# Antibody substitutions against a DUF1778 domain-containing protein

The target was a DUF1778 domain-containing protein from Sphingomonadaceae: MGSVDLSKMQTQIRSMTFERGTPDQIALWRDDLAEARANLVIEGLVPTADDDEMFAMMLDEGVPPRLMPSLILQLYPQDGRR

The starting antibody Fv, numbered sequentially along each chain: VH: QVQLQESGPGLVKPSETLSLTCTVSGFSVSSAAWHWVRQAPGKGLEWLGVIFKDERTYYNTPFTSRLTISVDTSKNQFSLKLSSVTAADTAVYYCARNFDLAFDHWGQGTLVTVSS VL: EIVLTQSPDFQSVTPKEKVTITCRASQSVYSSIHWYQQKPDQSPKLLIKHDNELESGIPSRFSGSGSGTDFTLTINSLEAEDAATYYCQQFNISSTTFGQGTKLEIK

A model of the two together, with the target as the first chain:
């Protein structure tokens, strides 16, 4: 389990309005992200437990992958602790 | 379909409070984030602030001491109050809906003139 | 905060020409640049969202491209009705910003 507190990020995402994924779409996006993660690991770029927790939360909220980079850049707490 | 309409006094005296209301139809005000944007005559767009579904607000830095955005779910409206106005606050004021992280619906705008 | 700088500020254009407007962000952004058109005495209208996604109902002659810090709005085969001021916008949950605008006029 990671050490990052994602509650603020989750609350902010819940307060936003965008077309959220259906369960079937979320399942597909989960598979896509798992493949992307595996590719990063092969290249030696191992995601942290905090990163994995962040992505799981975003998928649970139905965030489409196309919006993830912007939301991560704006909302994910990556200050000096990393 | 979603429609936004700004309303309020077109003339406000210096040092007083500018008060505007955006009436939303075709969509629940409690289901989106809502923005205020203004445009001084002949100038570009200036973002003022936002109110989110949970009623958290963020204001553009120059306005943090003077601006209040609020929502009235019973009237399906959200509002702007800008205190201590000067001639520099003369502008067309727009309300807008945030959807898919963009401003997809805008009101028609209302001119507010600050003059004695 | 992210500053958006558009180029050019003004351009006089001929119908049917290809027109390119640029927007430079002060730091890297992804899927967060939106483009708006504002005709005289009208409200802004969303054209392009998330760098390159054409909004429903917008003619296909409009397109967006770019990544990182450099973004472009392109009008392929300009029409007279495209005379307007164009704004790029970077959405930020707490500090949304607009570029200064690019005015297009028809010769």
């Amino acid at each position: 389990m990671g050490s990052v507190d994602l509650s603020k990020m989750q609350t902010q995402i819940r307060s936003m309005t965008f077309e959220r994924g259906t369960p079937d779409q979320i399942a597909l996006w989960r598979d896509d992200l798992a493949e992307a993660r595996a590719n990063l690991v092969i290249e030696g770029l191992v995601p942290t437990a905090d990163d994995d927790e962040m992505f799981a939360m975003m998928l649970d909220e139905g965030v489409p992958p196309r919006l993830m980079p912007s939301l991560i850049l704006q909302l994910y707490p990556q200050d000096g602790r990393r | 379909q979603v429609q936004l309409q700004e309303s309020g006094p077109g003339l406000v005296k210096p040092s007083e409070t500018l008060s505007l209301t955006c009436t939303v139809s075709g969509f629940s005000v409690s289901s989106a984030a809502w923005h205020w944007v203004r445009q001084a005559p002949g100038k570009g767009l200036e973002w003022l602030g936002v109110i989110f579904k949970d009623e958290r607000t963020y204001y553009n830095t120059p306005f943090t001491s003077r601006l209040t955005i609020s929502v009235d779910t019973s009237k399906n409206q959200f509002s702007l109050k800008l205190s201590s106005v000067t001639a520099a606050d003369t502008a067309v004021y727009y309300c807008a809906r945030n959807f898919d992280l963009a401003f997809d619906h805008w009101g028609q705008g209302t001119l507010v003139t600050v003059s004695s | 905060e992210i500053v958006l700088t558009q180029s050019p500020d003004f351009q006089s254009v001929t119908p049917k020409e290809k027109v390119t407007i640029t927007c430079r962000a002060s730091q890297s952004v992804y899927s967060s640049i939106h483009w708006y058109q504002q005709k005289p005495d009208q409200s802004p209208k969303l054209l392009i969202k998330h760098d390159n996604e054409l909004e429903s109902g917008i003619p296909s002659r409009f397109s967006g491209s770019g990544s990182g810090t450099d973004f472009t709005l392109t009008i392929n085969s300009l029409e007279a009705e495209d005379a307007a001021t164009y704004y790029c916008q970077q959405f930020n949950i707490s500090s949304t910003t607009f570029g200064q605008g690019t005015k297009l006029e028809i010769k």

All structures and binding outcomes here are predictions, with no measurements behind them.

## 1. Heavy S31K, light I33L/I93P

Heavy S31K with light I33L/I93P ranked far worse than the start and was dropped. Heavy Ser31 and light Ile93 had made backbone hydrogen bonds to target Thr17 and Gln74, respectively, while light Ile33 had no consistent contact. Proline lacks a backbone NH and may have disrupted CDR-L3, but the mutant could not be placed reliably, leaving the cause open.

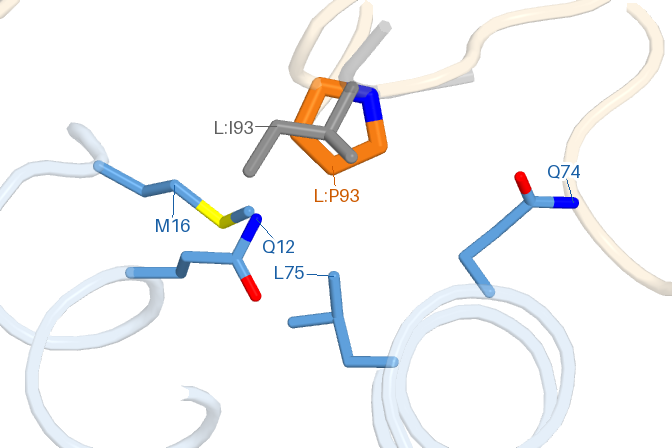
Light I93P with target Gln12, Met16, Gln74 and Leu75, showing the old side chain in gray, the new in orange and the target residues in blue. Each close-up shows one of several predicted models, with close polar atoms joined by dashes; the text goes by what most predictions agree on, which may be fewer bonds.

## 2. Light E53T/F91Y

The predicted effect of light E53T/F91Y was neutral, so the start remained the working design. Light Thr53 gave up glutamate's salt bridge to target Arg66. Light Tyr91 kept the backbone hydrogen bond to target Gln74 but lost phenylalanine's contact with target Met16. Neither lost interaction appeared essential.

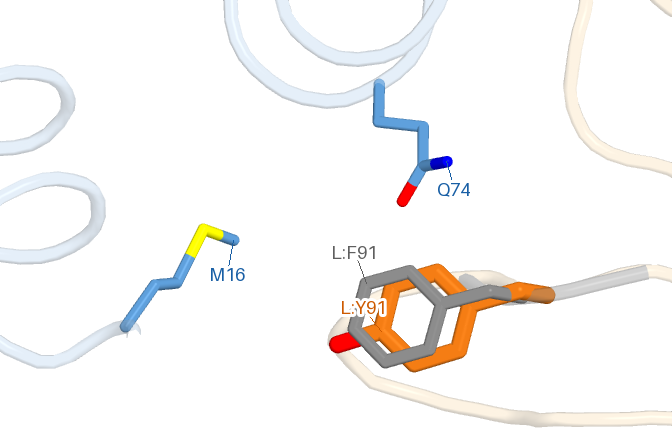
Light F91Y with target Met16 and Gln74.

## 3. Heavy F52M, light Y30A/F91Y

Heavy F52M with light Y30A/F91Y outperformed the start in silico and became the working design. Flexible heavy Met52 reached target Met16 as well as Ser15, while light Tyr91 again lost Met16. Light Ala30 still met target Pro69 despite its small size. A backbone hydrogen bond to target Thr17 shifted from heavy Ser31 to heavy Ala33. No substitution could be credited individually.

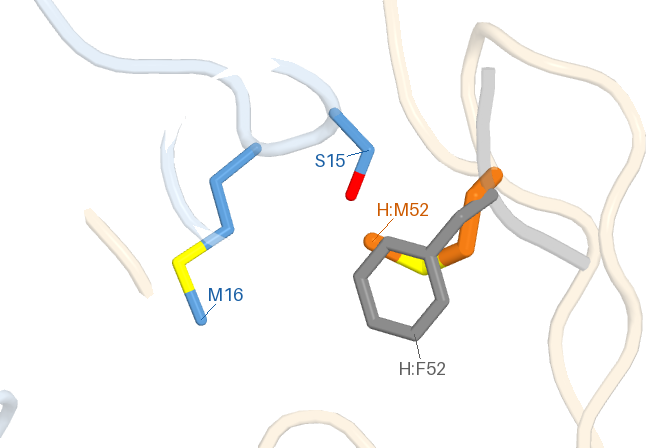
Heavy F52M with target Ser15 and Met16.

## 4. Heavy N98D

Heavy N98D ranked better and was carried forward. Both asparagine and its similarly shaped, charged replacement only grazed target Thr17, so direct contacts did not explain the gain. Elsewhere, heavy Ser31 recovered its bond to Thr17 and light Val29 met target Leu73, while some interactions with target Gln12, Phe18 and Gln74 disappeared.

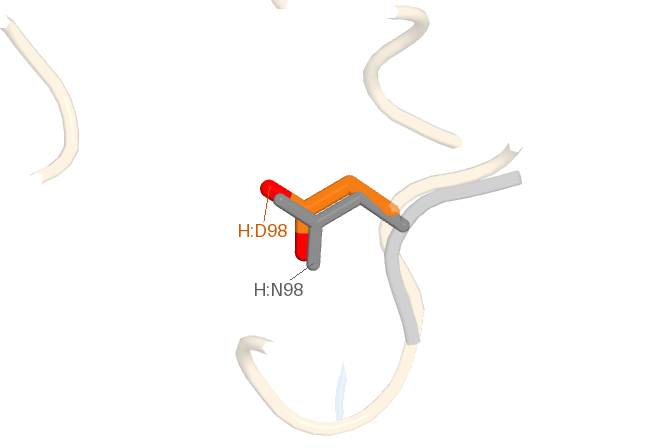
Heavy N98D, with no target residue near enough to draw.

## 5. Heavy M52F, light S28G

The predicted effect of heavy M52F with light S28G was positive, and both entered the working design. The restored heavy Phe52 ring covered target Gln12 in addition to Ser15 and Met16. Heavy Arg56 replaced heavy Tyr58 as a hydrogen-bond partner of Gln12, and light Tyr91 engaged target Met16 and Gln74. Light Gly28, like serine, only skimmed target Leu73, though its backbone freedom may have contributed.

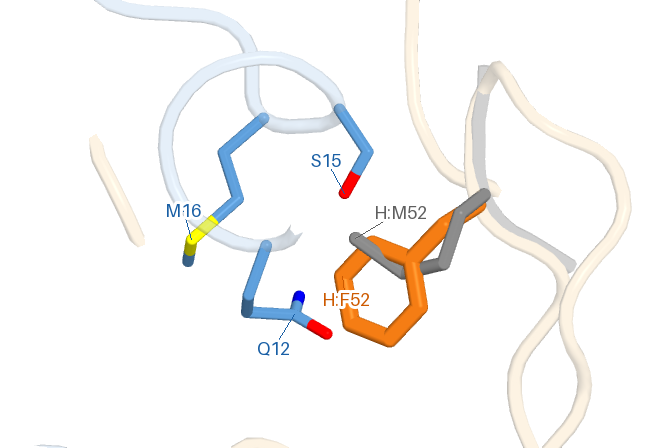
Heavy M52F with target Gln12, Ser15 and Met16.

## 6. Heavy R56P, light A30V/N92R

Heavy R56P with light A30V/N92R underperformed badly in silico and was discarded. Heavy Pro56 lost the hydrogen bond to target Gln12, and heavy Lys53 lost its bonds to the backbone of target Ser15 and Met16, suggesting that proline distorted CDR-H2. Light Val30 stayed against target Pro69 and light Arg92 made fuller contact with target Gln74, but either could have shared the blame.

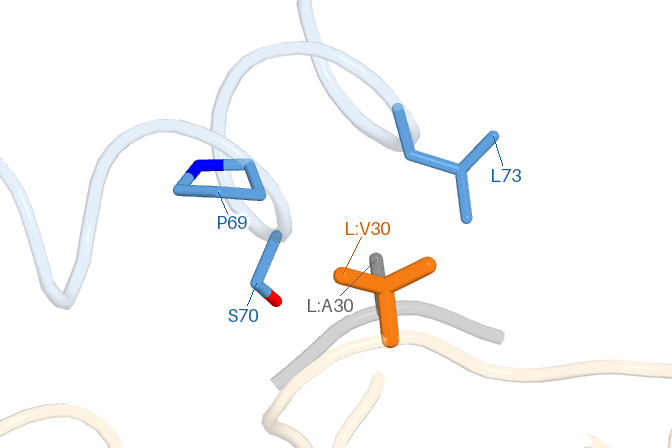
Light A30V with target Pro69, Ser70 and Leu73.

## 7. Light H50D

The light H50D mutant was expected to be a weaker binder and was not kept. Histidine had rested against target Leu67. Aspartate instead formed a salt bridge with target Arg66, while light Glu53 lost its own. The substitution apparently just traded one bridge for another, at the cost of a ring beside a hydrophobic residue.

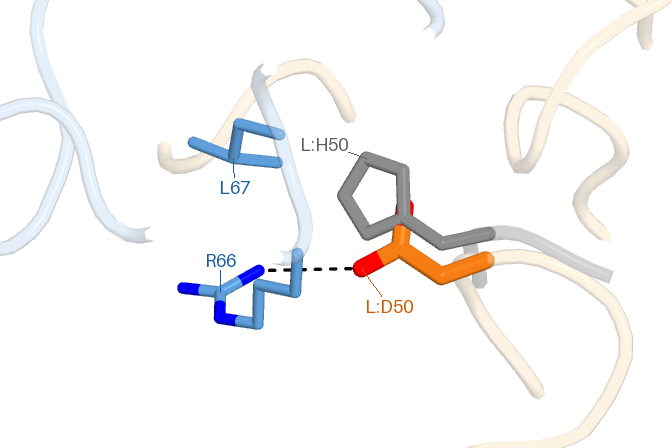
Light H50D with target Arg66 and Leu67.

## 8. Heavy D54Y/R56Y/D100F

Heavy D54Y/R56Y/D100F ranked far worse and was rejected. Heavy Asp54 had touched target Ser15, heavy Arg56 had bonded to target Gln12, and heavy Asp100 had paired its backbone with target Thr17 and its charge with target Arg66. With aromatics at all three positions, no trustworthy binding arrangement emerged. Lost polar interactions and added bulk were both plausible causes.

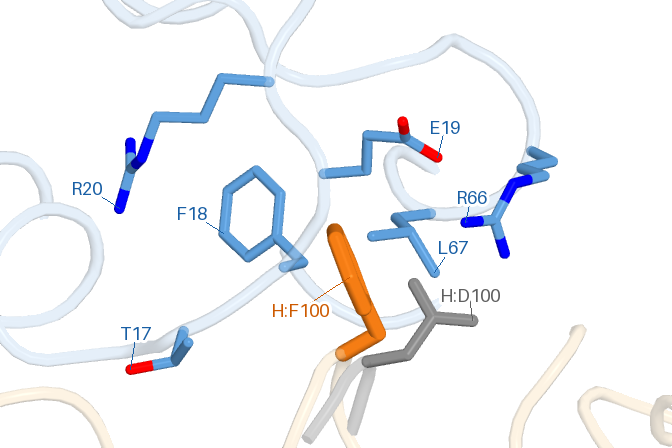
Heavy D100F, overlaid on the earlier design's pose, with target Thr17, Phe18, Glu19, Arg20, Arg66 and Leu67.

## 9. Heavy R56T

Heavy R56T left the ranking essentially unchanged, and arginine stayed. The shorter threonine lost the hydrogen bond to target Gln12 and found no lasting replacement. That bond therefore seemed dispensable, and its loss alone was unlikely to explain mutants 6 and 8.

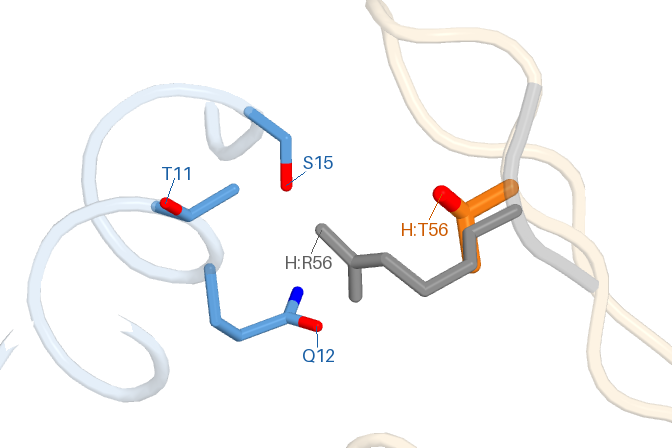
Heavy R56T with target Thr11, Gln12 and Ser15.

## 10. Heavy F99Y

With heavy F99Y, the predicted effect was neutral, so phenylalanine remained. Tyrosine preserved the ring's contact with target Thr17 and added one with target Phe18. The site seemed to accommodate a hydroxyl without rewarding it.

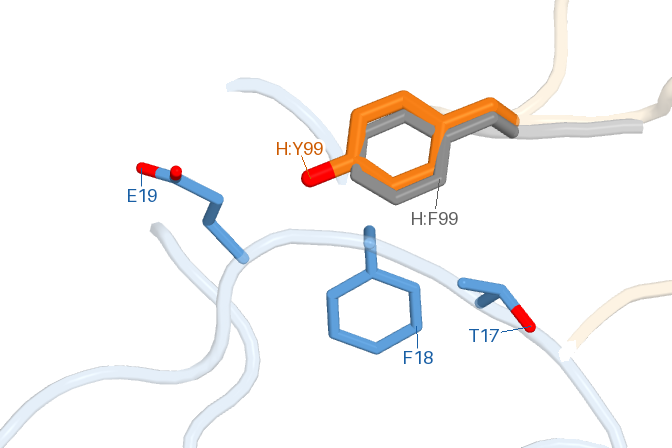
Heavy F99Y with target Thr17, Phe18 and Glu19.

## 11. Light I93V

Light I93V ranked about level with the working design and was not adopted. Valine, one carbon smaller, no longer lay against target Gln74 but retained the backbone hydrogen bond to it, along with contacts to target Gln12, Met16 and Leu75. Either branched hydrophobic side chain appeared sufficient.

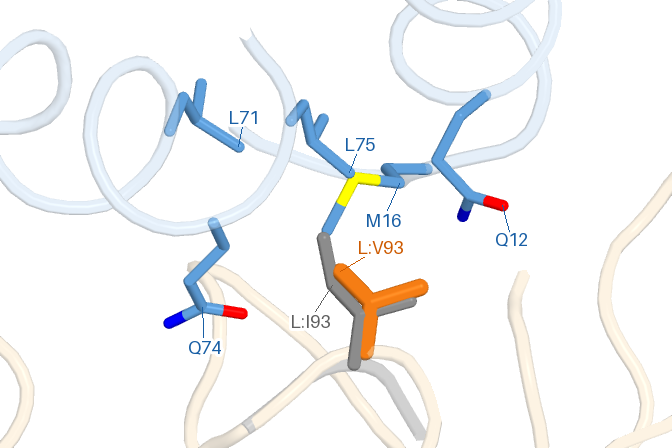
Light I93V with target Gln12, Met16, Leu71, Gln74 and Leu75.

## 12. Light Q90M/N92L

Light Q90M/N92L had a negative predicted effect and was set aside. Both original amides had only brushed target Gln74. Light Leu92 now pressed against it, light Met90 had no persistent contact, and heavy Phe52 lost target Gln12. The amides may have helped shape CDR-L3 through hydrogen bonds that nonpolar replacements could not supply.

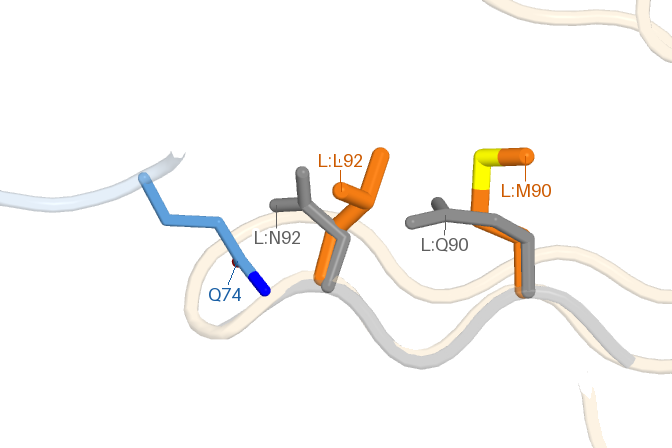
Light Q90M/N92L with target Gln74.

## 13. Heavy L101F, light A30T/N92M

Heavy L101F with light A30T/N92M was expected to be a much weaker binder and went no further. Heavy Phe101 added target Leu67 to leucine's contacts with Met16 and Leu71. Light Thr30 kept target Pro69, and light Met92 leaned on target Gln74, but light Tyr91 lost its backbone bond to that glutamine. Larger side chains may have crowded the interface, though their effects could not be separated.

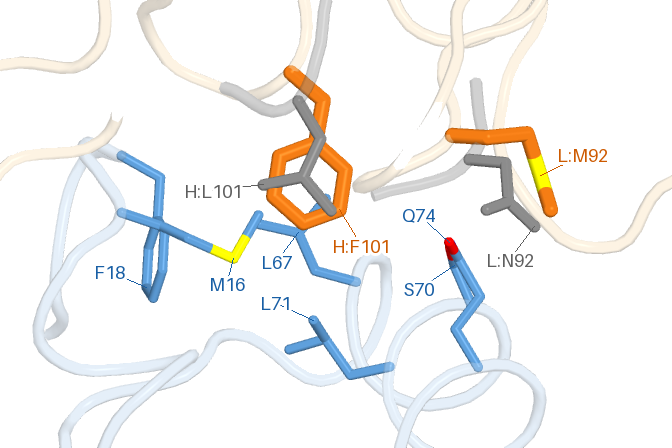
Heavy L101F and light N92M with target Met16, Phe18, Leu67, Ser70, Leu71 and Gln74.

## 14. Heavy L101Y

On its own, heavy L101Y ranked far worse, so leucine stayed. Tyrosine kept target Met16 and Leu71, reached Leu67 and Ser70, and hydrogen-bonded to the Leu67 backbone, while heavy Phe52 lost target Gln12. Despite the extra contacts, a bulky ring probably fitted this hydrophobic patch poorly, a reading consistent with phenylalanine in mutant 13.

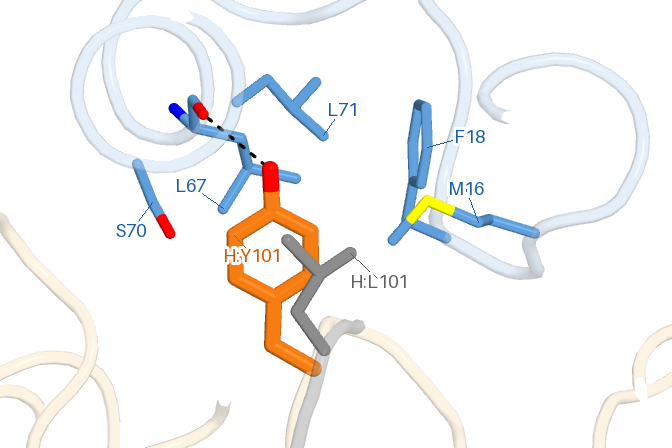
Heavy L101Y with target Met16, Phe18, Leu67, Ser70 and Leu71.

## 15. Heavy S31N/K53H, light S32T

The predicted effect of heavy S31N/K53H with light S32T was strongly negative, and none was retained. Heavy Asn31 preserved the bond to target Thr17, and light Thr32 settled against target Ser70. Heavy His53 bonded to the backbone of target Arg14 and Ser15 but lost lysine's hold on Met16. Heavy Phe52, Asp54 and Arg56 also lost contacts. A disturbed CDR-H2 may have outweighed any relief from removing lysine's charge near target Arg20.

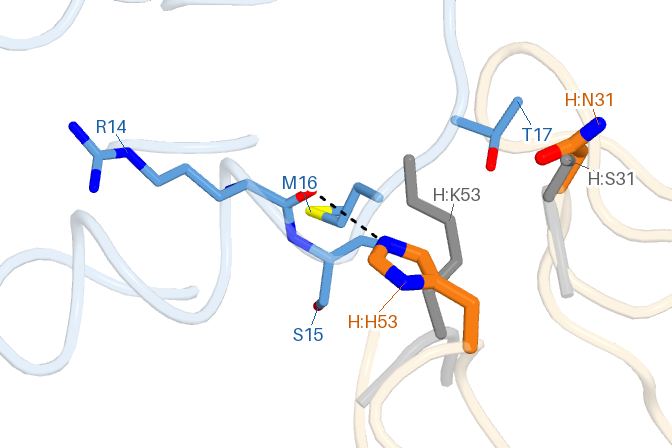
Heavy S31N/K53H with target Arg14, Ser15, Met16 and Thr17.

## 16. Heavy F52Y/R56K, light H50L

Heavy F52Y/R56K with light H50L roughly matched the working design in silico and did not replace it. Heavy Tyr52 held target Ser15 and Met16, but both substituted heavy positions let go of Gln12. Light Leu50 kept target Leu67 and added Arg66. New contacts from heavy Ala32 and Phe99 to the target's Thr17–Glu19 stretch may have offset the losses.

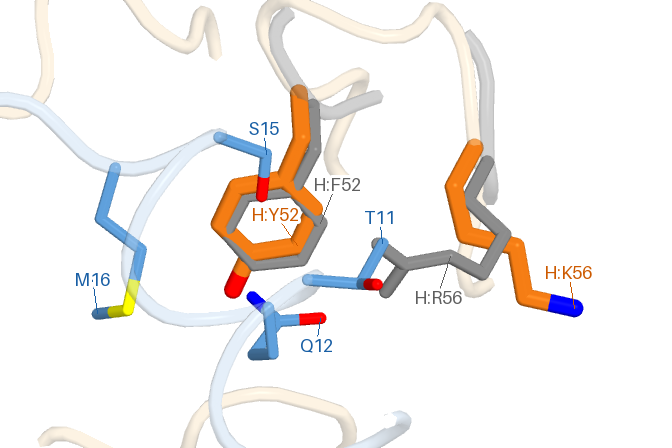
Heavy F52Y/R56K with target Thr11, Gln12, Ser15 and Met16.

## What the predictions favored

Mutant 5 was the best design overall and ranked far better than the start. It carried heavy N98D and light S28G/Y30A/F91Y, with heavy position 52 back at phenylalanine.

Its sequence: VH: QVQLQESGPGLVKPSETLSLTCTVSGFSVSSAAWHWVRQAPGKGLEWLGVIFKDERTYYNTPFTSRLTISVDTSKNQFSLKLSSVTAADTAVYYCARDFDLAFDHWGQGTLVTVSS VL: EIVLTQSPDFQSVTPKEKVTITCRASQGVASSIHWYQQKPDQSPKLLIKHDNELESGIPSRFSGSGSGTDFTLTINSLEAEDAATYYCQQYNISSTTFGQGTKLEIK

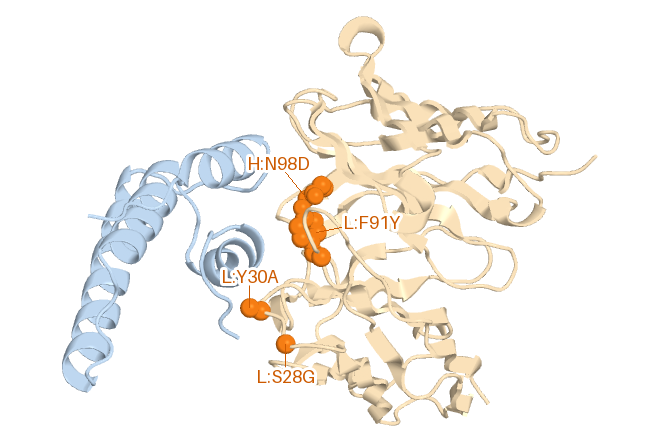
The whole final complex, with the target pale blue, the binder pale orange and side chains that differ from the start as orange spheres.

The predictions favored a binder that held the target's Ser15–Thr17 stretch together with the helical surface from Arg66 to Leu75. Heavy Leu101 bridged the two, and its moderate aliphatic side chain was the clearest preference. Heavy Phe52 and Lys53 supplied a ring and hydrogen bonds around target Ser15 and Met16, while heavy Asp100 offered an acid to target Arg66. Aspartate at heavy 98 was the only gain isolated to one substitution.

On the light chain, the predictions favored a branched hydrophobic residue at 93, an aromatic at 91 and an uncharged side chain at 50 against target Leu67. Alanine sufficed at light 30, and the amides at light 90 and 92 were best left in place.

The clearest things to avoid were tyrosine, and probably phenylalanine, at heavy 101 and aspartate at light 50. Prolines in contact loops and replacements of heavy Lys53 or Asp100 were also suspect, though tested only in combination. Extra contacts alone did not ensure stronger predicted binding.